The target was an endonuclease from the Bacteroidota/Chlorobiota group.

Target sequence: MFFTYILQNDFDQTFYYGHTKNLDERLKRHNQGKVRSTKSKRPWRLHYKEVFQTKSEAYKREMFFKSIDGYRFLKDKKII

Starting minibinder, the first baseline: QSSSESGEKNEYGYTRAQWIMLVLLHPRHYGSLAAYDRGLISDRALTIMLRLYFGFEDALDAQEEEEEAQQ

Backbone model:
């Protein structure tokens, strides 16, 4: 199983988007400062997730969230 | 600055110098989103800004995967 996830920090309430096979382990890595793109705004909380059977599906969903259509979708659903 | 030969390029074509430029542009894409919501920038402008910002993030993710694969 693969996850597409959205994290939110408490520092400036911005979001991080990713995919992983092990969500709990990945969140710990973010908060341990082992992920360069997220370490300056720790701590991060899991804000939203979706589950998929394949890595390709989770990756495509992450790319959608990072697009303008994904931004509109996420705002319309009040996820962000 | 060292020559571009010493700088490895990730799968998105970014060198260390390019990453430094992206870090200067990295401050929260929320400014671009807020400007878009207020009608101050076009769909095309936001699309370009999202691609630039997330291209930087993808490069960092690829670098970390390479480091883990070498362990």
């Amino acid at each position: 199983m693969f996850f597409t996830y959205i994290l939110q920090n408490d520092f400036d309430q911005t979001f991080y988007y990713g995919h992983t096979k092990n969500l709990d382990e990945r969140l710990k890595r973010h908060n341990q400062g082992k992920v360069r793109s997220t370490k300056s705004k720790r701590p991060w909380r899991l804000h939203y997730k979706e589950v998929f059977q394949t890595k390709s599906e989770a990756y495509k969903r992450e790319m959608f969230f990072k697009s303008i259509d994904g931004y509109r979708f996420l705002k319309d659903k009040k996820i962000i | 600055q060292s020559s571009s030969e010493s700088g490895e390029k990730n799968e998105y074509g970014y060198t260390r110098a390019q990453w430094i430029m992206l870090v200067l542009l990295h401050p929260r894409h929320y400014g671009s989103l807020a400007a878009y919501d207020r009608g101050l920038i076009s769909d095309r402008a936001l699309t370009i800004m999202l691609r630039l910002y997330f291209g930087f993030e993808d490069a960092l993710d690829a670098q970390e995967e390479e480091e883990e694969a070498q362990q």

All structures and binding changes here were computed by a prediction model, and none was measured experimentally.

R28E+Y30F+L46M underperformed the baseline in silico by a wide margin. In the binder's first helix, R28 had sat near the like charge of target K41 and Y30 had rested on target T14, while L46 in the second helix had packed against target I68. The model could not place the variant reliably. Glutamate should suit a neighboring lysine, so any benefit may have been outweighed by losing the tyrosine hydroxyl or reshaping the contact with target I68.

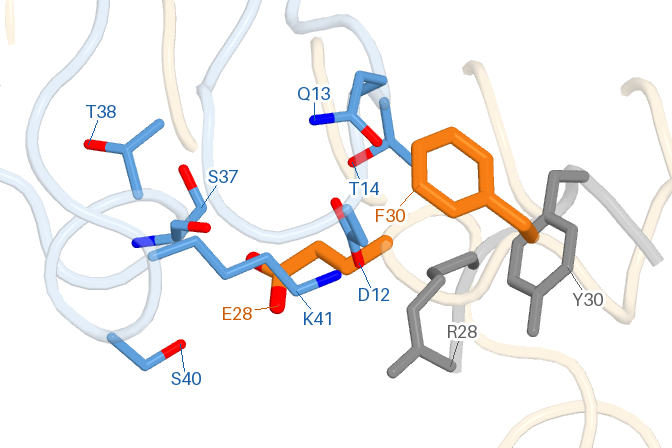
R28E and Y30F overlaid on the baseline pose, with old side chains gray, new ones orange and target residues, including T14 and K41, blue. The close-ups each come from a single predicted structure, whose polar contacts are dashed; the discussion ignores those that don't recur across predictions.

Y36W+D37M also underperformed heavily. In the first helix, binder Y36 had lain against target I68 and Y71 and hydrogen-bonded to target R72. Binder D37 had both touched and hydrogen-bonded to target Y71, and formed a salt bridge with target K75. No dependable pose emerged, perhaps because greasier side chains could not replace a hydroxyl and a carboxylate beside this basic target helix.

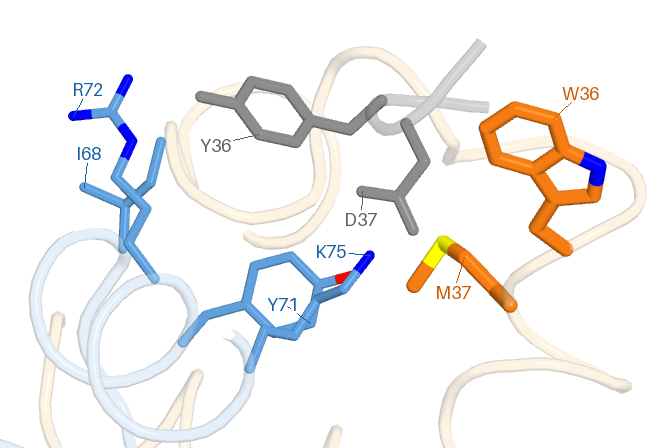
Y36W and D37M overlaid on the baseline pose beside target I68, Y71, R72 and K75.

With R28Y+L33V+D37W, the design fell far below the baseline in silico. It removed the positive charge near target K41, but also shortened binder L33, which had leaned on target Y71, and took away the acid paired with target K75. Its placement was uncertain, and the loss could not be assigned to any single substitution.

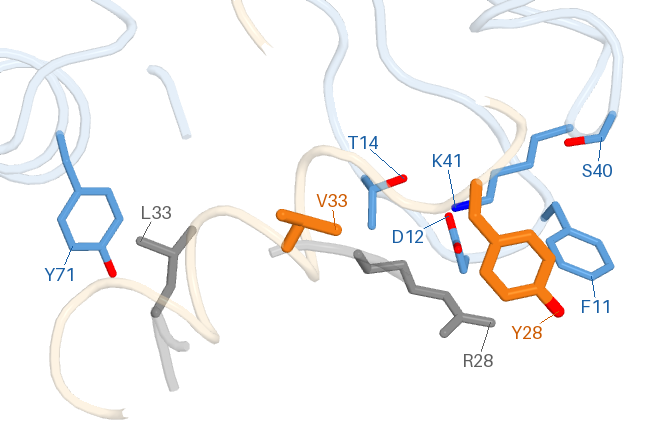
R28Y and L33V superimposed on the baseline pose, with target T14, K41 and Y71.

F54I+L60N substantially underperformed. Along the second helix, binder F54 had packed against target Y17 and K66, and binder L60 against target R36. The new contacts could not be read with confidence. Lysine and arginine offer long hydrocarbon stems for packing, which a smaller isoleucine and a polar asparagine may have covered poorly.

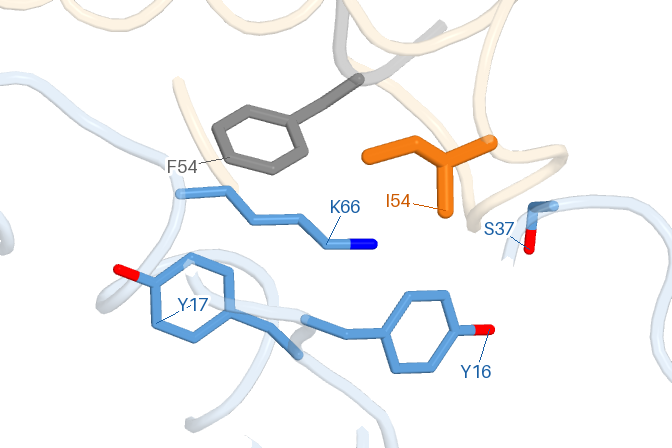
F54I superimposed on the baseline pose near target Y17 and K66.

L33V+D37P underperformed by a large amount in silico. Both original residues had contacted target Y71, and the variant had no reliable docking position. Proline could not keep the salt bridge to target K75 and lacks the backbone NH used in helical hydrogen bonding. Valine also favors helices less than leucine, so the first helix itself may have suffered.

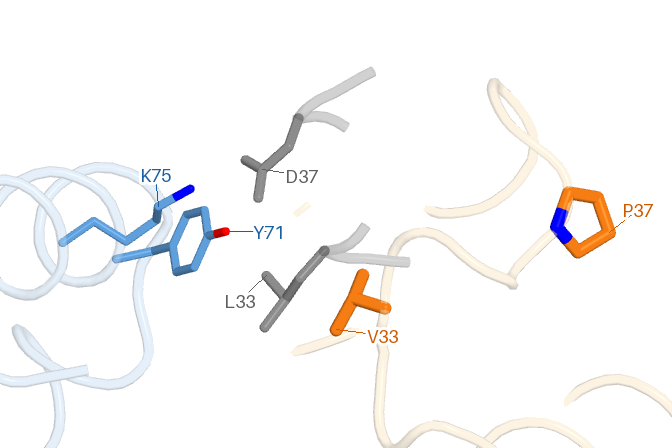
L33V and D37P laid over the baseline pose beside target Y71 and K75.

The design carrying D37F+T47I strongly underperformed. Binder T47, in the second helix, had only grazed target I68, whereas binder D37 had made polar bonds to target Y71 and K75. The model gave no trustworthy arrangement. Losing the acid was a plausible cause, although D37 was never changed alone.

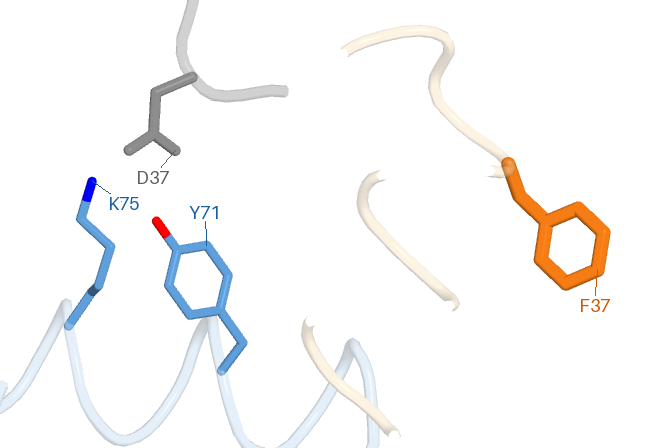
D37F laid over the baseline pose with target Y71 and K75.

D43L+D61R came out far behind the baseline in silico. In the second helix, binder D43 had touched target I68 and paired with target R72, and binder D61 had hydrogen-bonded to target Y16. The variant's pose was too uncertain to interpret. Removing these acids and adding an arginine probably suited the lysine- and arginine-rich site poorly.

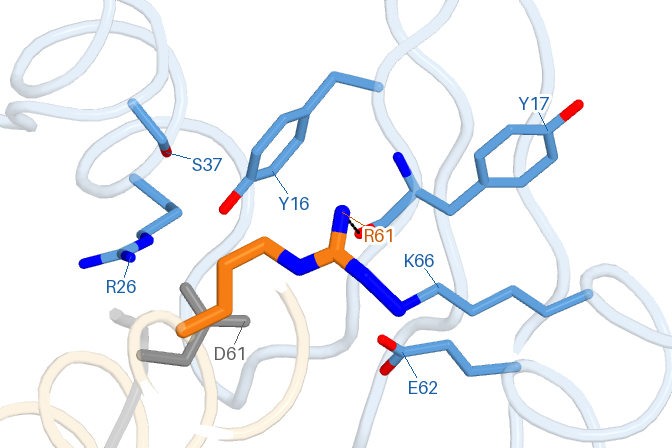
D61R with target Y16, R26, S37 and K66.

F54Q+D58T greatly underperformed. Glutamine removed the ring that had rested on target Y17 and K66. Threonine removed an acid close to target E62, but with it the salt bridge to target K66. No convincing complex was predicted, possibly because that lysine lost both packing and a charge partner.

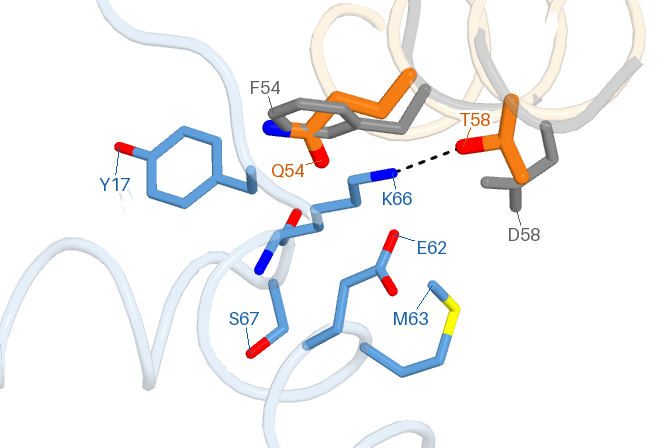
F54Q and D58T beside target Y17, E62 and K66.

For L33M+T47Y+D58V, the in silico shortfall was again large. The substitutions altered the leucine on target Y71, put a bulky ring where threonine had brushed target I68, and removed the salt bridge to target K66. Without a credible pose, crowding could not be distinguished from lost charge pairing.

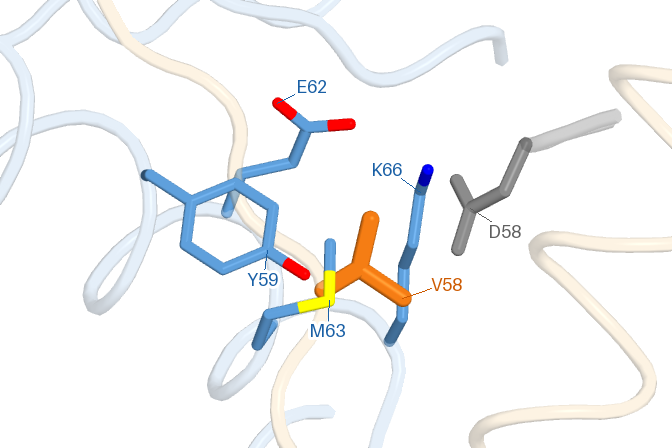
D58V overlaid on the baseline pose near target E62, M63 and K66.

L50M+E57L+E64Q outperformed the baseline in silico by a wide margin. All three substitutions lay in the second helix. Binder L50 had packed against target S67 and I68, and the longer, flexible methionine also reached target K66. Binder E57 had rested on target Y16 and S37, while leucine only skimmed S37. Binder Q64 kept the glutamate's hydrogen bond to the target R36 backbone, added another to the target K34 backbone, and packed against target R36 instead of V35. An amide can donate hydrogen bonds as well as accept them, which may suit this loop. Elsewhere, binder H26 gained contact with target K41, and binder Y30 a hydrogen bond to the target F15 backbone. No substitution could be credited alone, and all three were carried into the new baseline.

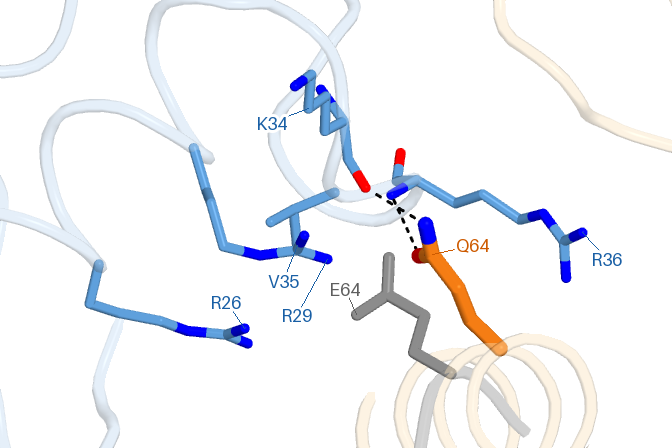
E64Q beside target K34, V35 and R36.

Y12N+L33Q+Q64F underperformed the new baseline severely. Binder Y12, in a loop, had packed against target K39 and S40, which the smaller asparagine scarcely reached. Binder Q33 still touched target Y71. Binder F64 lay along target K34, V35 and R36 but lost the glutamine's bonds to the backbone. Hydrogen bonds from binder Y14 and Y30 to the target backbone also disappeared, as did the contact of binder H26 with target K41. The added nonpolar surface apparently did not make up for these losses.

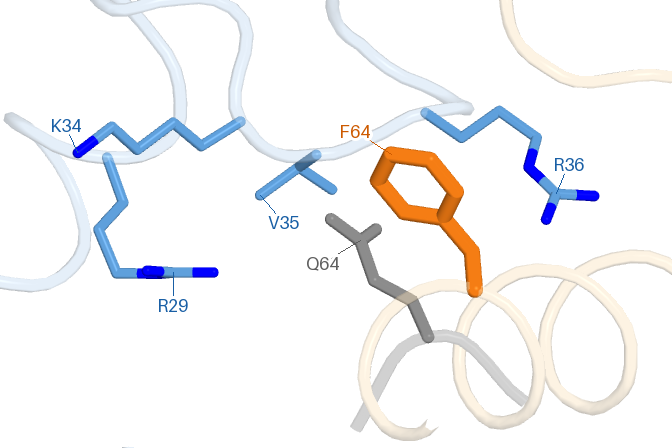
Q64F with target R29, K34, V35 and R36.

Y30W+M50R+D61S trailed the baseline by a long way in silico. Tryptophan kept neither the tyrosine's packing against target T14 nor its bond to the target F15 backbone. Binder R50 hydrogen-bonded to the backbone of target F65 and K66, replacing the methionine's packing. Binder D61 had bonded to target Y16 and S37, while serine, probably too short, made no lasting contact.

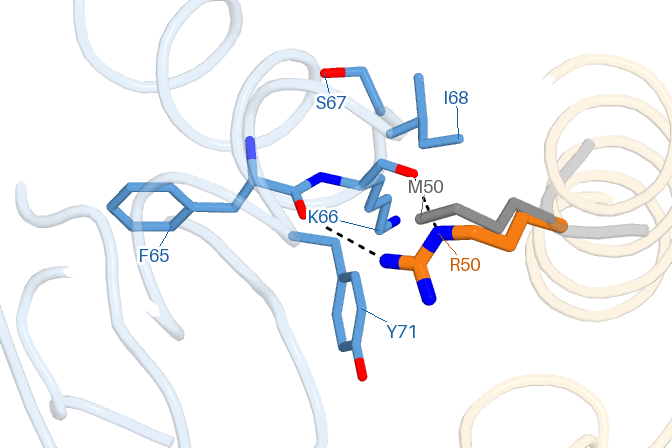
M50R among target F65, K66, S67 and I68.

The Y12M+L57K+D58A design underperformed sharply. Binder M12 lost the tyrosine's hold on target K39 and S40, and binder A58 lost the salt bridge to target K66. Backbone hydrogen bonds from binder E11 and G13 to the target went too, along with the bond from binder D61 to target Y16. Binder K57 packed against target Y16 and S37 more fully than leucine had, but this seemingly could not compensate.

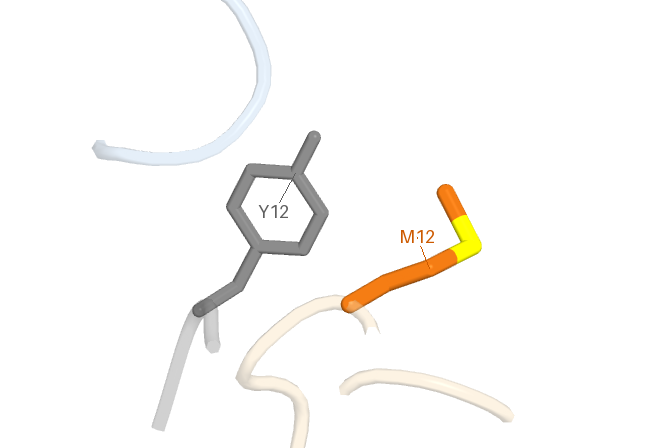
Y12M, with the old binder superimposed on the new pose.

E11D+D61Y produced a large drop in silico. In the binder loop, the backbone of E11 had hydrogen-bonded to target K39, and aspartate kept no stable contact, suggesting a change in how the loop sat. Binder Y61 still bonded to target Y16 and packed against target Y16 and V35, but lost the bond to target S37. Binder Q64 also stopped packing against target R36, perhaps displaced by the nearby ring.

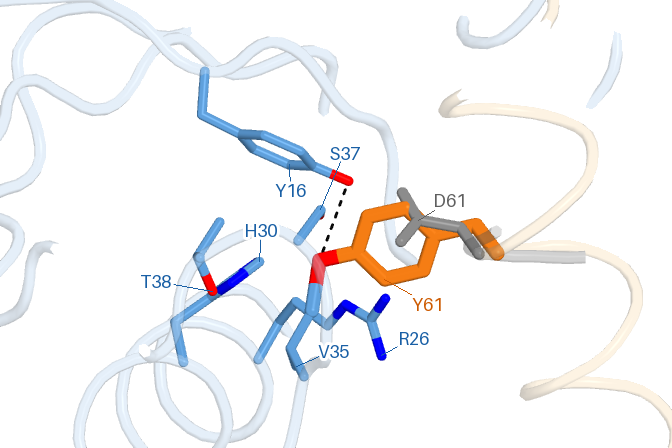
D61Y near target Y16, V35 and S37.

Y36F+M50Y underperformed by a wide margin. Binder F36 stayed against target I68 and Y71 and touched target R72, but had no hydroxyl to bond with that arginine. Binder Y50 retained contact with target K66 and S67 while losing target I68. Either the missing hydrogen bond or the poorer fit of a rigid ring could have been responsible.

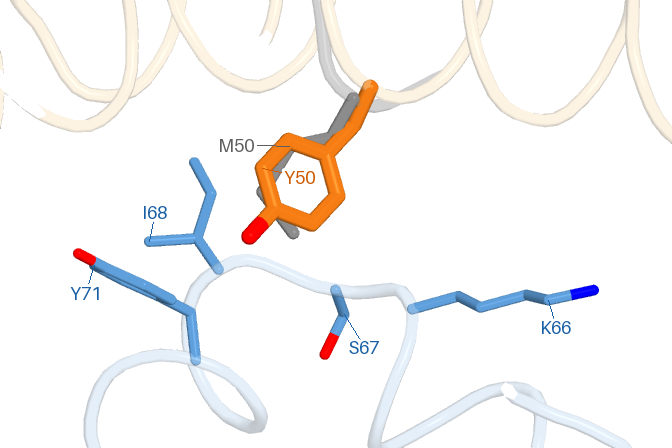
M50Y beside target K66, S67 and I68.

K9D+G13Y+Y36E heavily underperformed in silico. Binder K9 had been near the like charge of target R36, the backbone of binder G13 had bonded to that arginine, and binder Y36 had engaged target I68, Y71 and R72. None of the replacements held a consistent contact, and the binder shifted. Binder E11 and Y12 lost their contacts, while binder L60 met target R36 and binder E65 paired with target R26. Losing the loop's flexible glycine or the helix's aromatic anchor may have outweighed any benefit of added negative charge.

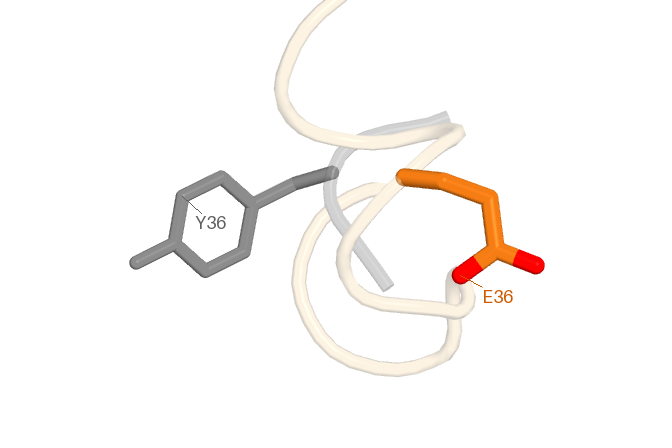
Y36E, with the old binder laid over the new pose.

G31A+E66A outperformed the baseline in silico, and both substitutions were carried forward. Neither binder position, 31 in the first helix or 66 in the second, made a persistent target contact before or after, and the backbone bond from binder G13 to target R36 was lost. The contacts did not explain the gain. Alanine favors helices, especially compared with glycine, so a steadier binder fold was one possibility.

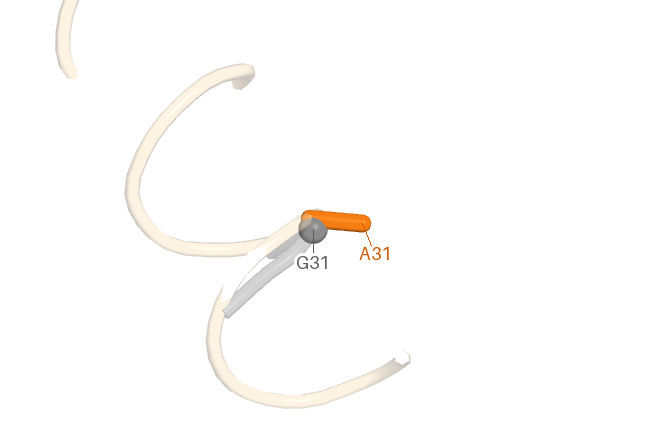
G31A in the binder's first helix.

Against that baseline, Y30L+D37W+F54D greatly underperformed. Binder Y30 had contacted target T14 and the F15 backbone, binder D37 had bonded to target Y71 and K75, and binder F54 had covered target Y17 and K66. The model found no reliable placement, plausibly because the substitutions removed a hydroxyl, a charge and a packing ring from separate parts of the interface at once.

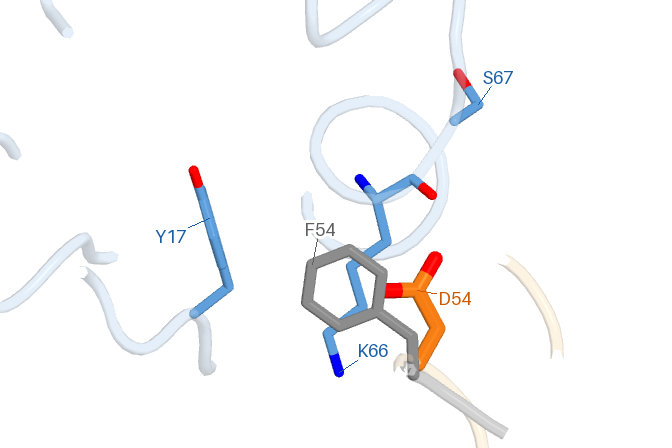
F54D overlaid on the baseline pose with target Y17, K66 and S67.

The best design overall carried G31A+L50M+E57L+E64Q+E66A. It far outperformed the starting design in silico, and its interface was predicted with confidence.

Final sequence: QSSSESGEKNEYGYTRAQWIMLVLLHPRHYASLAAYDRGLISDRALTIMMRLYFGFLDALDAQQEAEEAQQ

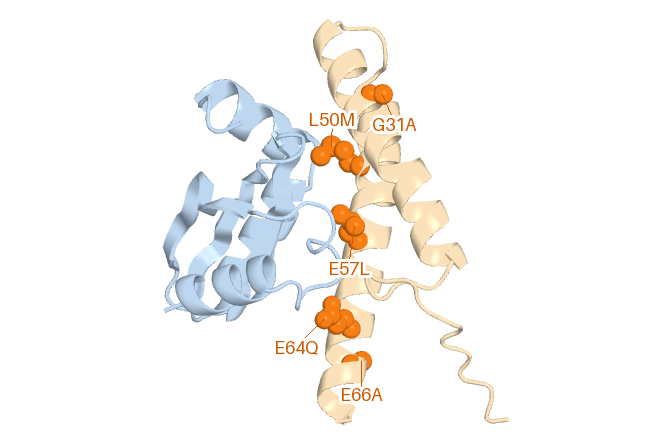
The final complex, with the target pale blue, the binder pale orange and side chains that differ from the start as orange spheres.

The predictions favored a binder that combined nonpolar packing with well-placed acids. Binder L33, Y36, L46 and M50 covered the patch around target I68 and Y71, with the Y36 hydroxyl reaching target R72, and the ring of binder F54 lay on target Y17 and K66. Binder D37, D43, D58, E67 and E68 paired with target K75, R72, K66, R36 and R29, respectively.

Along the target's strand and loops, the predictions favored side chains able to hydrogen-bond: binder Y30 to the target F15 backbone, binder H26 to target D12 and K41, binder D61 to target Y16 and S37, and binder Y14 and Q64 to the backbone around target R36. The ring of binder Y12 added packing against target K39 and S40. Away from the interface, the alanine pair at binder positions 31 and 66 was preferred.

The predictions disfavored designs that removed the paired acids, replaced the interface aromatics, exchanged binder M50 for arginine or tyrosine, put large rings at binder positions 61 or 64, or placed proline in the first helix. Every design changed several residues, so these preferences applied to combinations, and the part played by each position remained an inference.